# Side-chain preferences of a nanobody against phosphoribosyl-AMP cyclohydrolase

The surface that this nanobody covers on phosphoribosyl-AMP cyclohydrolase, an enzyme of histidine biosynthesis, comprises a short helical segment, neighbouring strands and several loops. Every structure here is predicted, and each effect is judged by a model's interface score without laboratory measurement.

Target sequence: MKPNFSKGLLPAVVIEEGTKEVLMLAYMNEEAYEKTLKTKRTWFYSRSRRSLWNKGETSGHVQHVQSLYLDCDQDAIVVFVKQVGPACHTGEKTCFHYKII

Starting nanobody: QVQLQESGGGLVQAGGSLRLSCTTSGRTSTIYYLSWFRQAPGEEREFVGAINVARGRTDYADSVKGRFTISRDNAKNTFYLQMNSLKTEDTAVYYCAAEAYVPDSSSEYESYWGQGTQVTVSS

A model of the two together, with the target as the first chain:
Amino acid sequence: MKPNFSKGLLPAVVIEEGTKEVLMLAYMNEEAYEKTLKTKRTWFYSRSRRSLWNKGETSGHVQHVQSLYLDCDQDAIVVFVKQVGPACHTGEKTCFHYKII
Amino acid sequence: QVQLQESGGGLVQAGGSLRLSCTTSGRTSTIYYLSWFRQAPGEEREFVGAINVARGRTDYADSVKGRFTISRDNAKNTFYLQMNSLKTEDTAVYYCAAEAYVPDSSSEYESYWGQGTQVTVSS
């Protein structure tokens, strides 16, 4: 079973193992997905740079993959990780730290 | 684009001190993290420490905690690695690095690296 990249990038939701907190959302192409599986580190595709990036490679705030799931239509990805340090560039644990309701 | 330039490497005796500098240029307002890595011959690149630009918070690898300190001089677009109580195992090429915000997306990051500066700690 493989993600369906035929229509482009897929959203990848990153969740903290254990707490089940949603840490961040980013996008993968097929190469990023395959590197994520191979290295057990999260890799994403940057739409603006049109290149891969490895979360935490320059901050040390890396994400160690524990498990990975596809949704029922194989067009979205969920990754459970052990997060080193804060996941968000703001320094917060998660990127979803602004409550609307 | 972000450019990084290290300086201040050299030869120092064990127990001594050395301060490395990293000058940043280009689109520096997008930088979220400034960090130091090091690589000894035949080894993988190792995280040394980082500073969050907005909060000023630092974190360090266990192997250097208490001996190394990161600081910034915003007026000079420069950040530093102060290395004290140096050991021969601190011998490596030291790299500064930046993680930067991608305009139009807060979830995407760009990674930038300097060329490296050699630090040699003699016994």

Residues are numbered sequentially along each chain, not by an antibody scheme. Each mutant is made from and compared with the template, the best design up to that point.

## 1. A97V/S107T

The CDR3 mutant A97V/S107T is predicted to be strongly deleterious. In the template, Ala97 rests against target Thr58, and Ser107 hydrogen-bonds to the backbone of target Leu25. Both mutations add β-branched bulk that may crowd these sites, but the mutant has no reliable pose and neither can be singled out.

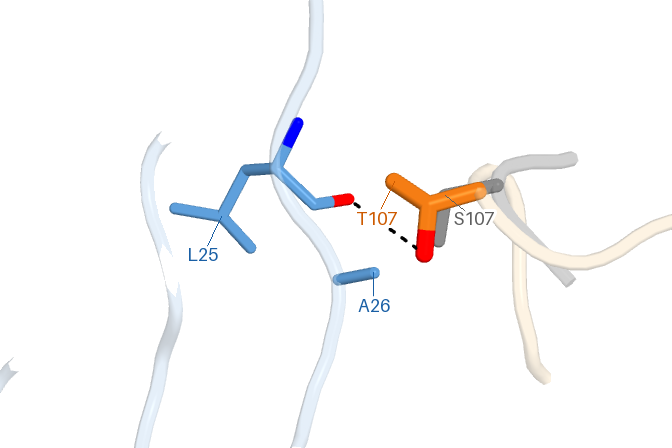
S107T near target Leu25 and Ala26, with the old side chain gray, the new one orange and target residues blue. Throughout, dashed lines are the polar contacts of just the one model drawn; the text goes by what most predictions agree on, which may be fewer bonds.

## 2. Y33H

Y33H, in CDR1, is far less likely to bind, by the model. Tyr33 lies against target Ser59, His61 and His89. The smaller, more polar imidazole may cover this patch poorly, although the predicted complex is too uncertain to show it.

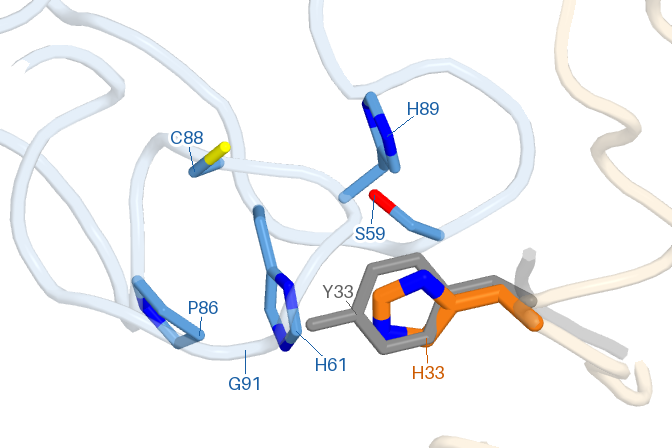
Y33H beside target Ser59, His61 and His89.

## 3. Y33L

Y33L is inferior by the score. Leucine offers the same patch a nonpolar surface without tyrosine's reach or flat ring. No dependable pose emerges, but the milder penalty than with histidine suggests that hydrophobicity counts here.

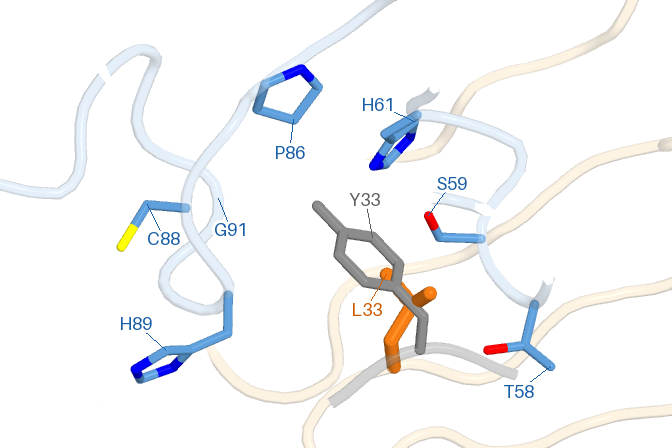
Y33L among target Ser59, His61, Pro86 and His89.

## 4. N52S/E99S

N52S/E99S is predicted to be neutral and is not retained. In CDR2, Ser52 loses asparagine's hydrogen bond to the target His89 backbone. In CDR3, Ser99 trades glutamate's bond to target Ser59 for bonds to that residue's backbone and to Thr58, perhaps offsetting the loss.

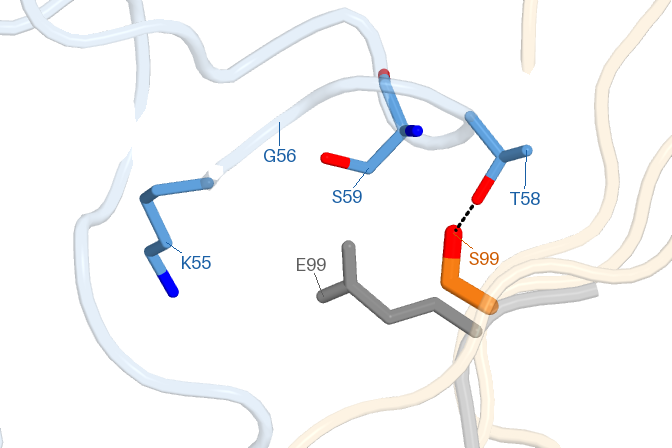
E99S near target Thr58 and Ser59.

## 5. Y32W/E108R

Y32W/E108R scores about level with the template, which stays. Trp32 extends a CDR1 contact from target His89 to Thr90. In CDR3, Arg108 leans on target Ser48, giving up glutamate's hydrogen bond to Ser46 and salt bridge with Arg47. The effects may cancel, or both may be small.

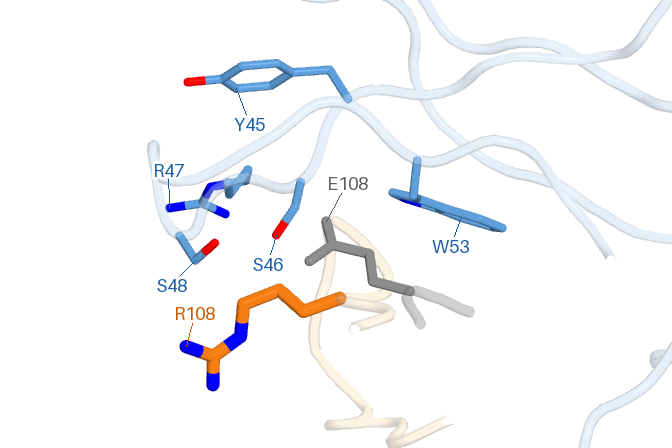
E108R beside target Ser46, Arg47 and Ser48.

## 6. Y112W

Y112W is neutral by the model and is set aside. Tyr112 in CDR3 only grazes target Arg49 and Thr58, and tryptophan merely brushes Thr58. A larger ring probably has little to gain at this peripheral position.

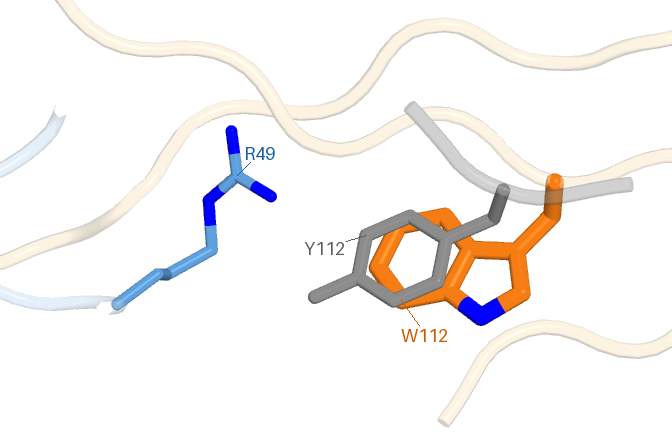
Y112W near target Arg49.

## 7. S35P/E110R

S35P/E110R is far inferior by the score. Ser35 in CDR1 hydrogen-bonds to the target Thr58 backbone, which proline's side chain cannot do, while Arg110 would bring positive charge to where CDR3 meets target Arg49. Either could be responsible, since the model cannot place the mutant reliably.

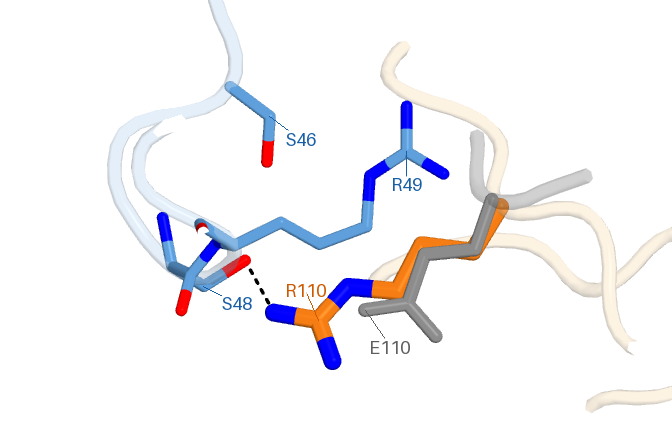
E110R with target Ser46, Ser48 and Arg49.

## 8. Y109T

Y109T is predicted to be beneficial and becomes the template. Tyr109 in CDR3 contacts target Trp53, Lys55 and His89, whereas Thr109 hydrogen-bonds through its own backbone to target Arg49. Binder Glu99 meanwhile gains bonds to the backbone of target Thr58 and Ser59, so removing the ring may let CDR3 settle against the helix.

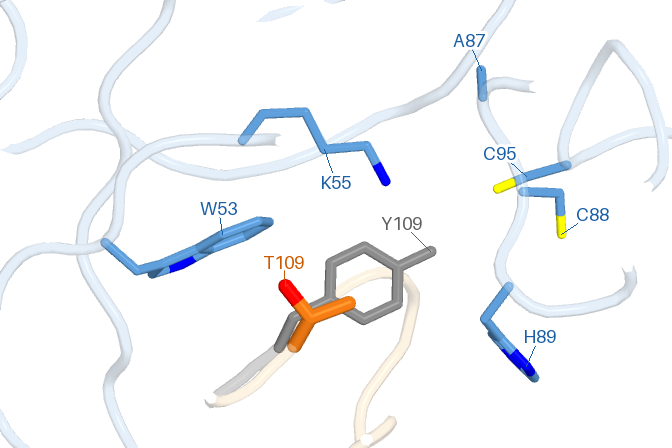
Y109T among target Trp53, Lys55 and His89.

## 9. Y32S/S111H

Y32S/S111H is far more likely to bind, by the model, and both mutations are carried forward. Ser32 still touches target His89. In CDR3, His111 preserves serine's contacts with target Glu57 and Thr58 and adds a hydrogen bond to the Asn54 backbone. Its longer reach is a plausible contributor, although the two mutations are not separated.

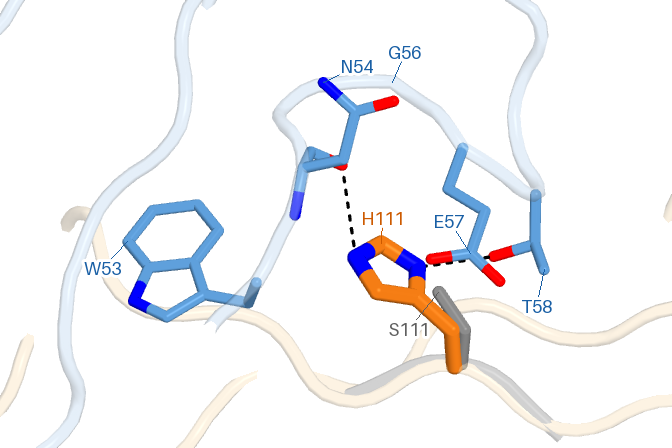
S111H beside target Asn54, Glu57 and Thr58.

## 10. N52L

N52L is superior by the score and joins the template. The hydrogen bond from Asn52 to the target His89 backbone gives way to leucine packing against Thr90 and Gly91, and binder Arg57 now also engages Gly91. Because glycine leaves its backbone exposed, this loop may suit a nonpolar cover.

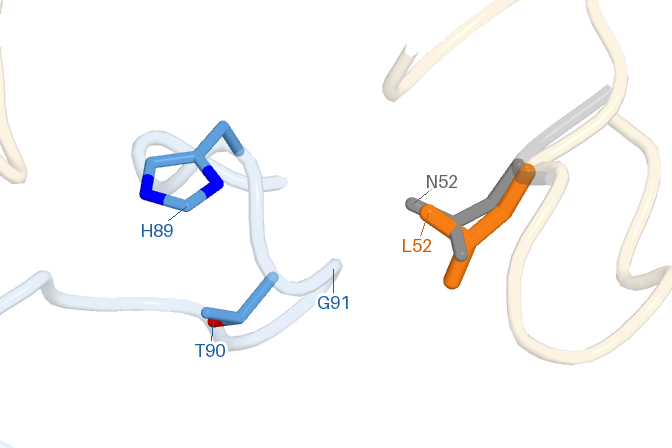
N52L next to target His89, Thr90 and Gly91.

## 11. A97Y

The model rates A97Y as strongly deleterious. Alanine's methyl group already meets target Thr58, so a phenol ring probably has no room. No credible pose is found, and the clash remains an inference.

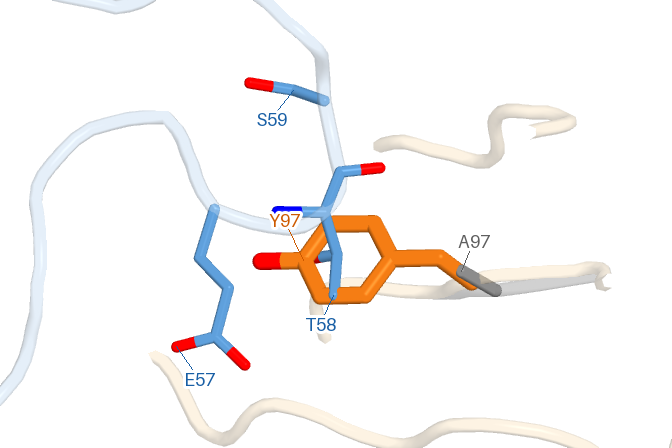
A97Y overlaid on the template's pose, with target Glu57, Thr58 and Ser59.

## 12. R57K

R57K is predicted to be neutral, and arginine stays. Lysine keeps the charge at this CDR2 position but loses the packing and backbone hydrogen bond at target Gly91, suggesting that those contacts contribute little.

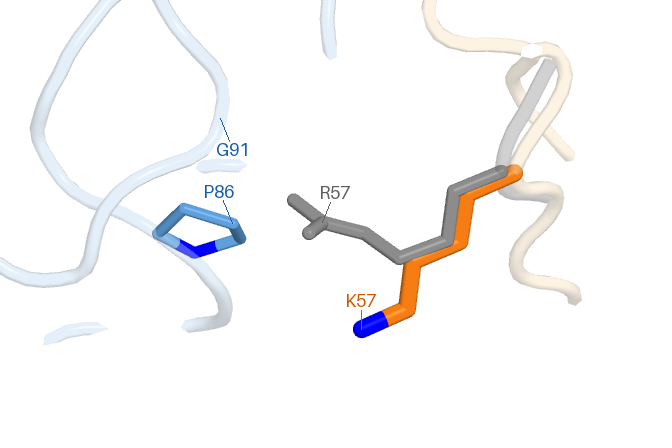
R57K near target Pro86 and Gly91.

## 13. A97Q/E99S

A97Q/E99S is much less likely to bind, by the model. Ala97 and Glu99 contact target Thr58 and Ser59, respectively, and the mutant's placement is uncertain. Since E99S is tolerated alongside N52S in an earlier template, crowding by glutamine is the likelier cause.

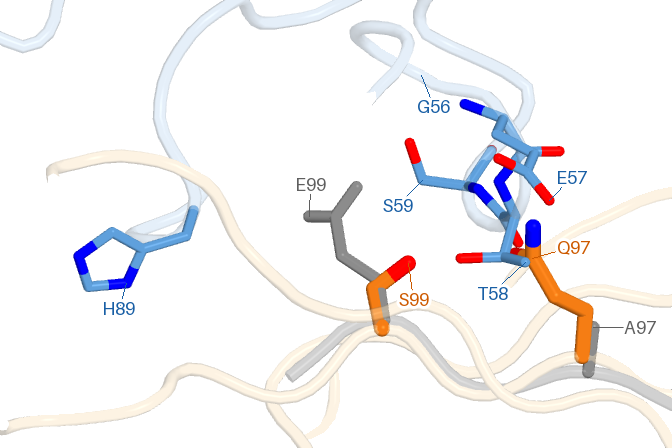
A97Q/E99S superimposed on the template's pose, near target Thr58 and Ser59.

## 14. T109I

T109I leaves the score essentially unchanged and is not adopted. Isoleucine packs against target Trp53, which Thr109 scarcely reaches in this template, but binder Glu108 loses its contact with that ring. The exchange may be an even one.

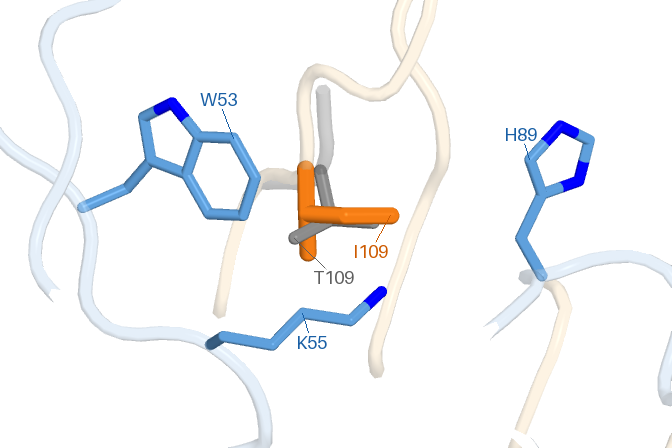
T109I beside target Trp53, Lys55 and His89.

## 15. L52I

L52I is far inferior by the score. Isoleucine retains contact with target Gly91 but loses Thr90, and binder Arg57 no longer packs against Gly91. Branching nearer the backbone may fit this loop poorly. However, binder Tyr33 gains contacts, and the size of the penalty is not fully explained.

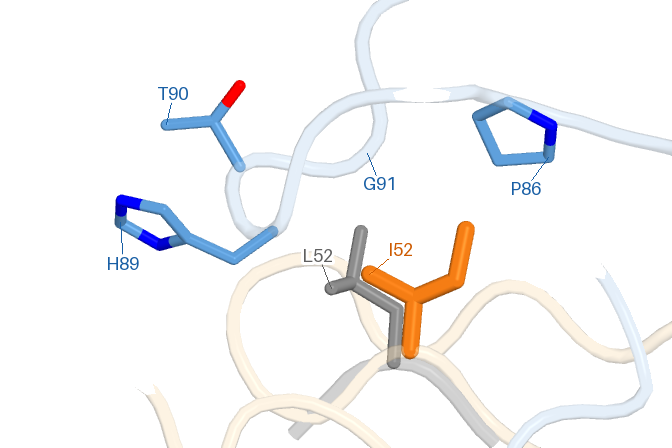
L52I near target Pro86, Thr90 and Gly91.

## 16. Y33W

Y33W is about as likely to bind as the template, by the model, so tyrosine remains. The indole keeps target Ser59 and His61 covered, reaches Pro86 and hydrogen-bonds to the His89 backbone. Binder Leu52 and Arg57 lose their packing against target Gly91, possibly cancelling the gain.

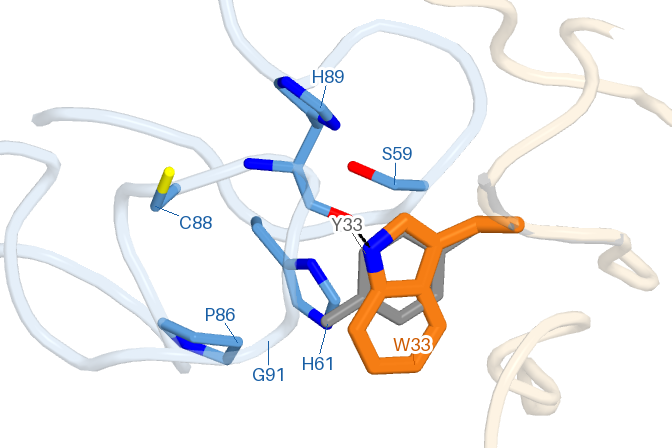
Y33W among target Ser59, His61, Pro86 and His89.

## 17. A50T/A97H

A50T/A97H is predicted to be highly deleterious. Ala50 in CDR2 only skims target Ser59, whereas Ala97 sits directly against Thr58. No trustworthy pose results. The outcome matches the other enlargements of Ala97, although Thr50 may contribute.

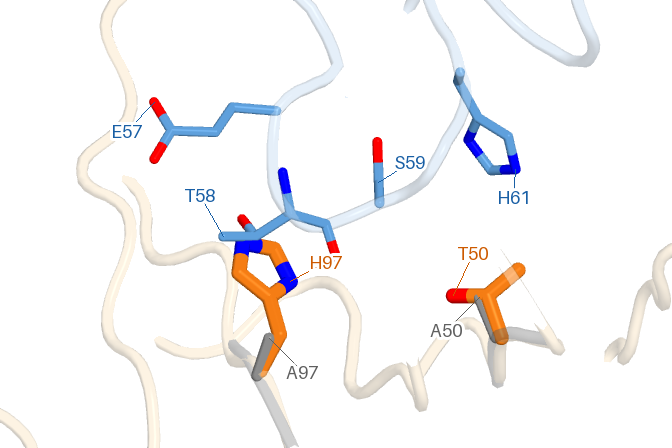
A50T/A97H placed on the template's pose, with target Thr58, Ser59 and His61.

## 18. R55M/E110Y

R55M/E110Y is inferior by the score. Met55 in CDR2 forfeits arginine's salt bridge with target Glu92, and Tyr110 still touches target Arg49 but cannot pair with its charge. At least one of these ion pairs probably matters.

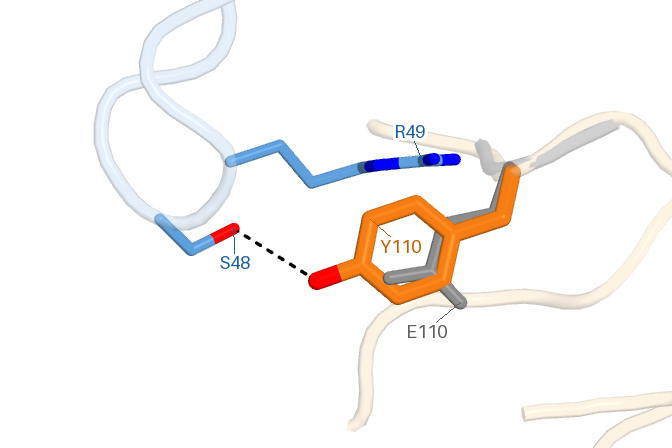
E110Y beside target Ser48 and Arg49.

## The resulting design and the target's preferences

The best design is mutant 10, which carries Y32S/N52L/Y109T/S111H. It is far superior to the starting nanobody by the score, and its interface is predicted with confidence.

Final sequence: QVQLQESGGGLVQAGGSLRLSCTTSGRTSTISYLSWFRQAPGEEREFVGAILVARGRTDYADSVKGRFTISRDNAKNTFYLQMNSLKTEDTAVYYCAAEAYVPDSSSETEHYWGQGTQVTVSS

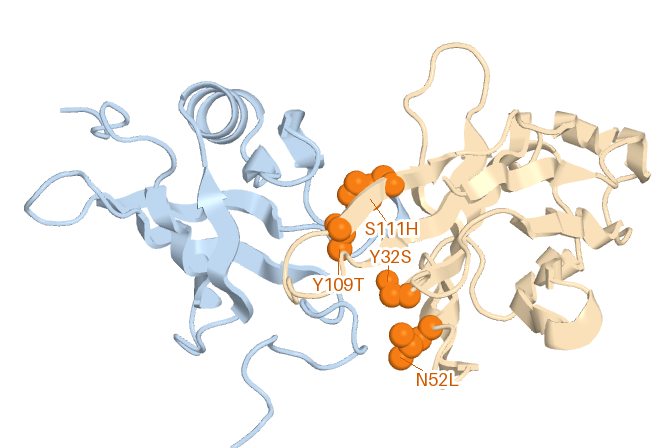
The final complex, with the target pale blue, the binder pale orange and side chains that differ from the start as orange spheres.

The predictions favor a close fit around the target's helical Glu57, Thr58 and Ser59, supplied by binder Ser35, Ala97, Glu99 and His111 with framework Phe37, Phe47 and Trp113. Position 97 is best kept small, as every mutant that enlarges it scores far lower. His111 is supported as a pair with Ser32.

Elsewhere on the binder, the model prefers a large aromatic, tyrosine or tryptophan, at position 33, leucine at 52 against target Thr90 and Gly91, and threonine or isoleucine over tyrosine at 109. It also favors keeping Arg55 and Glu110 opposite the target's complementary charges, while binder positions 57 and 112 tolerate conservative replacement. The changes to avoid, by these predictions, are histidine or leucine at 33, isoleucine at 52, added bulk at 97, and proline at 35 combined with arginine at 110.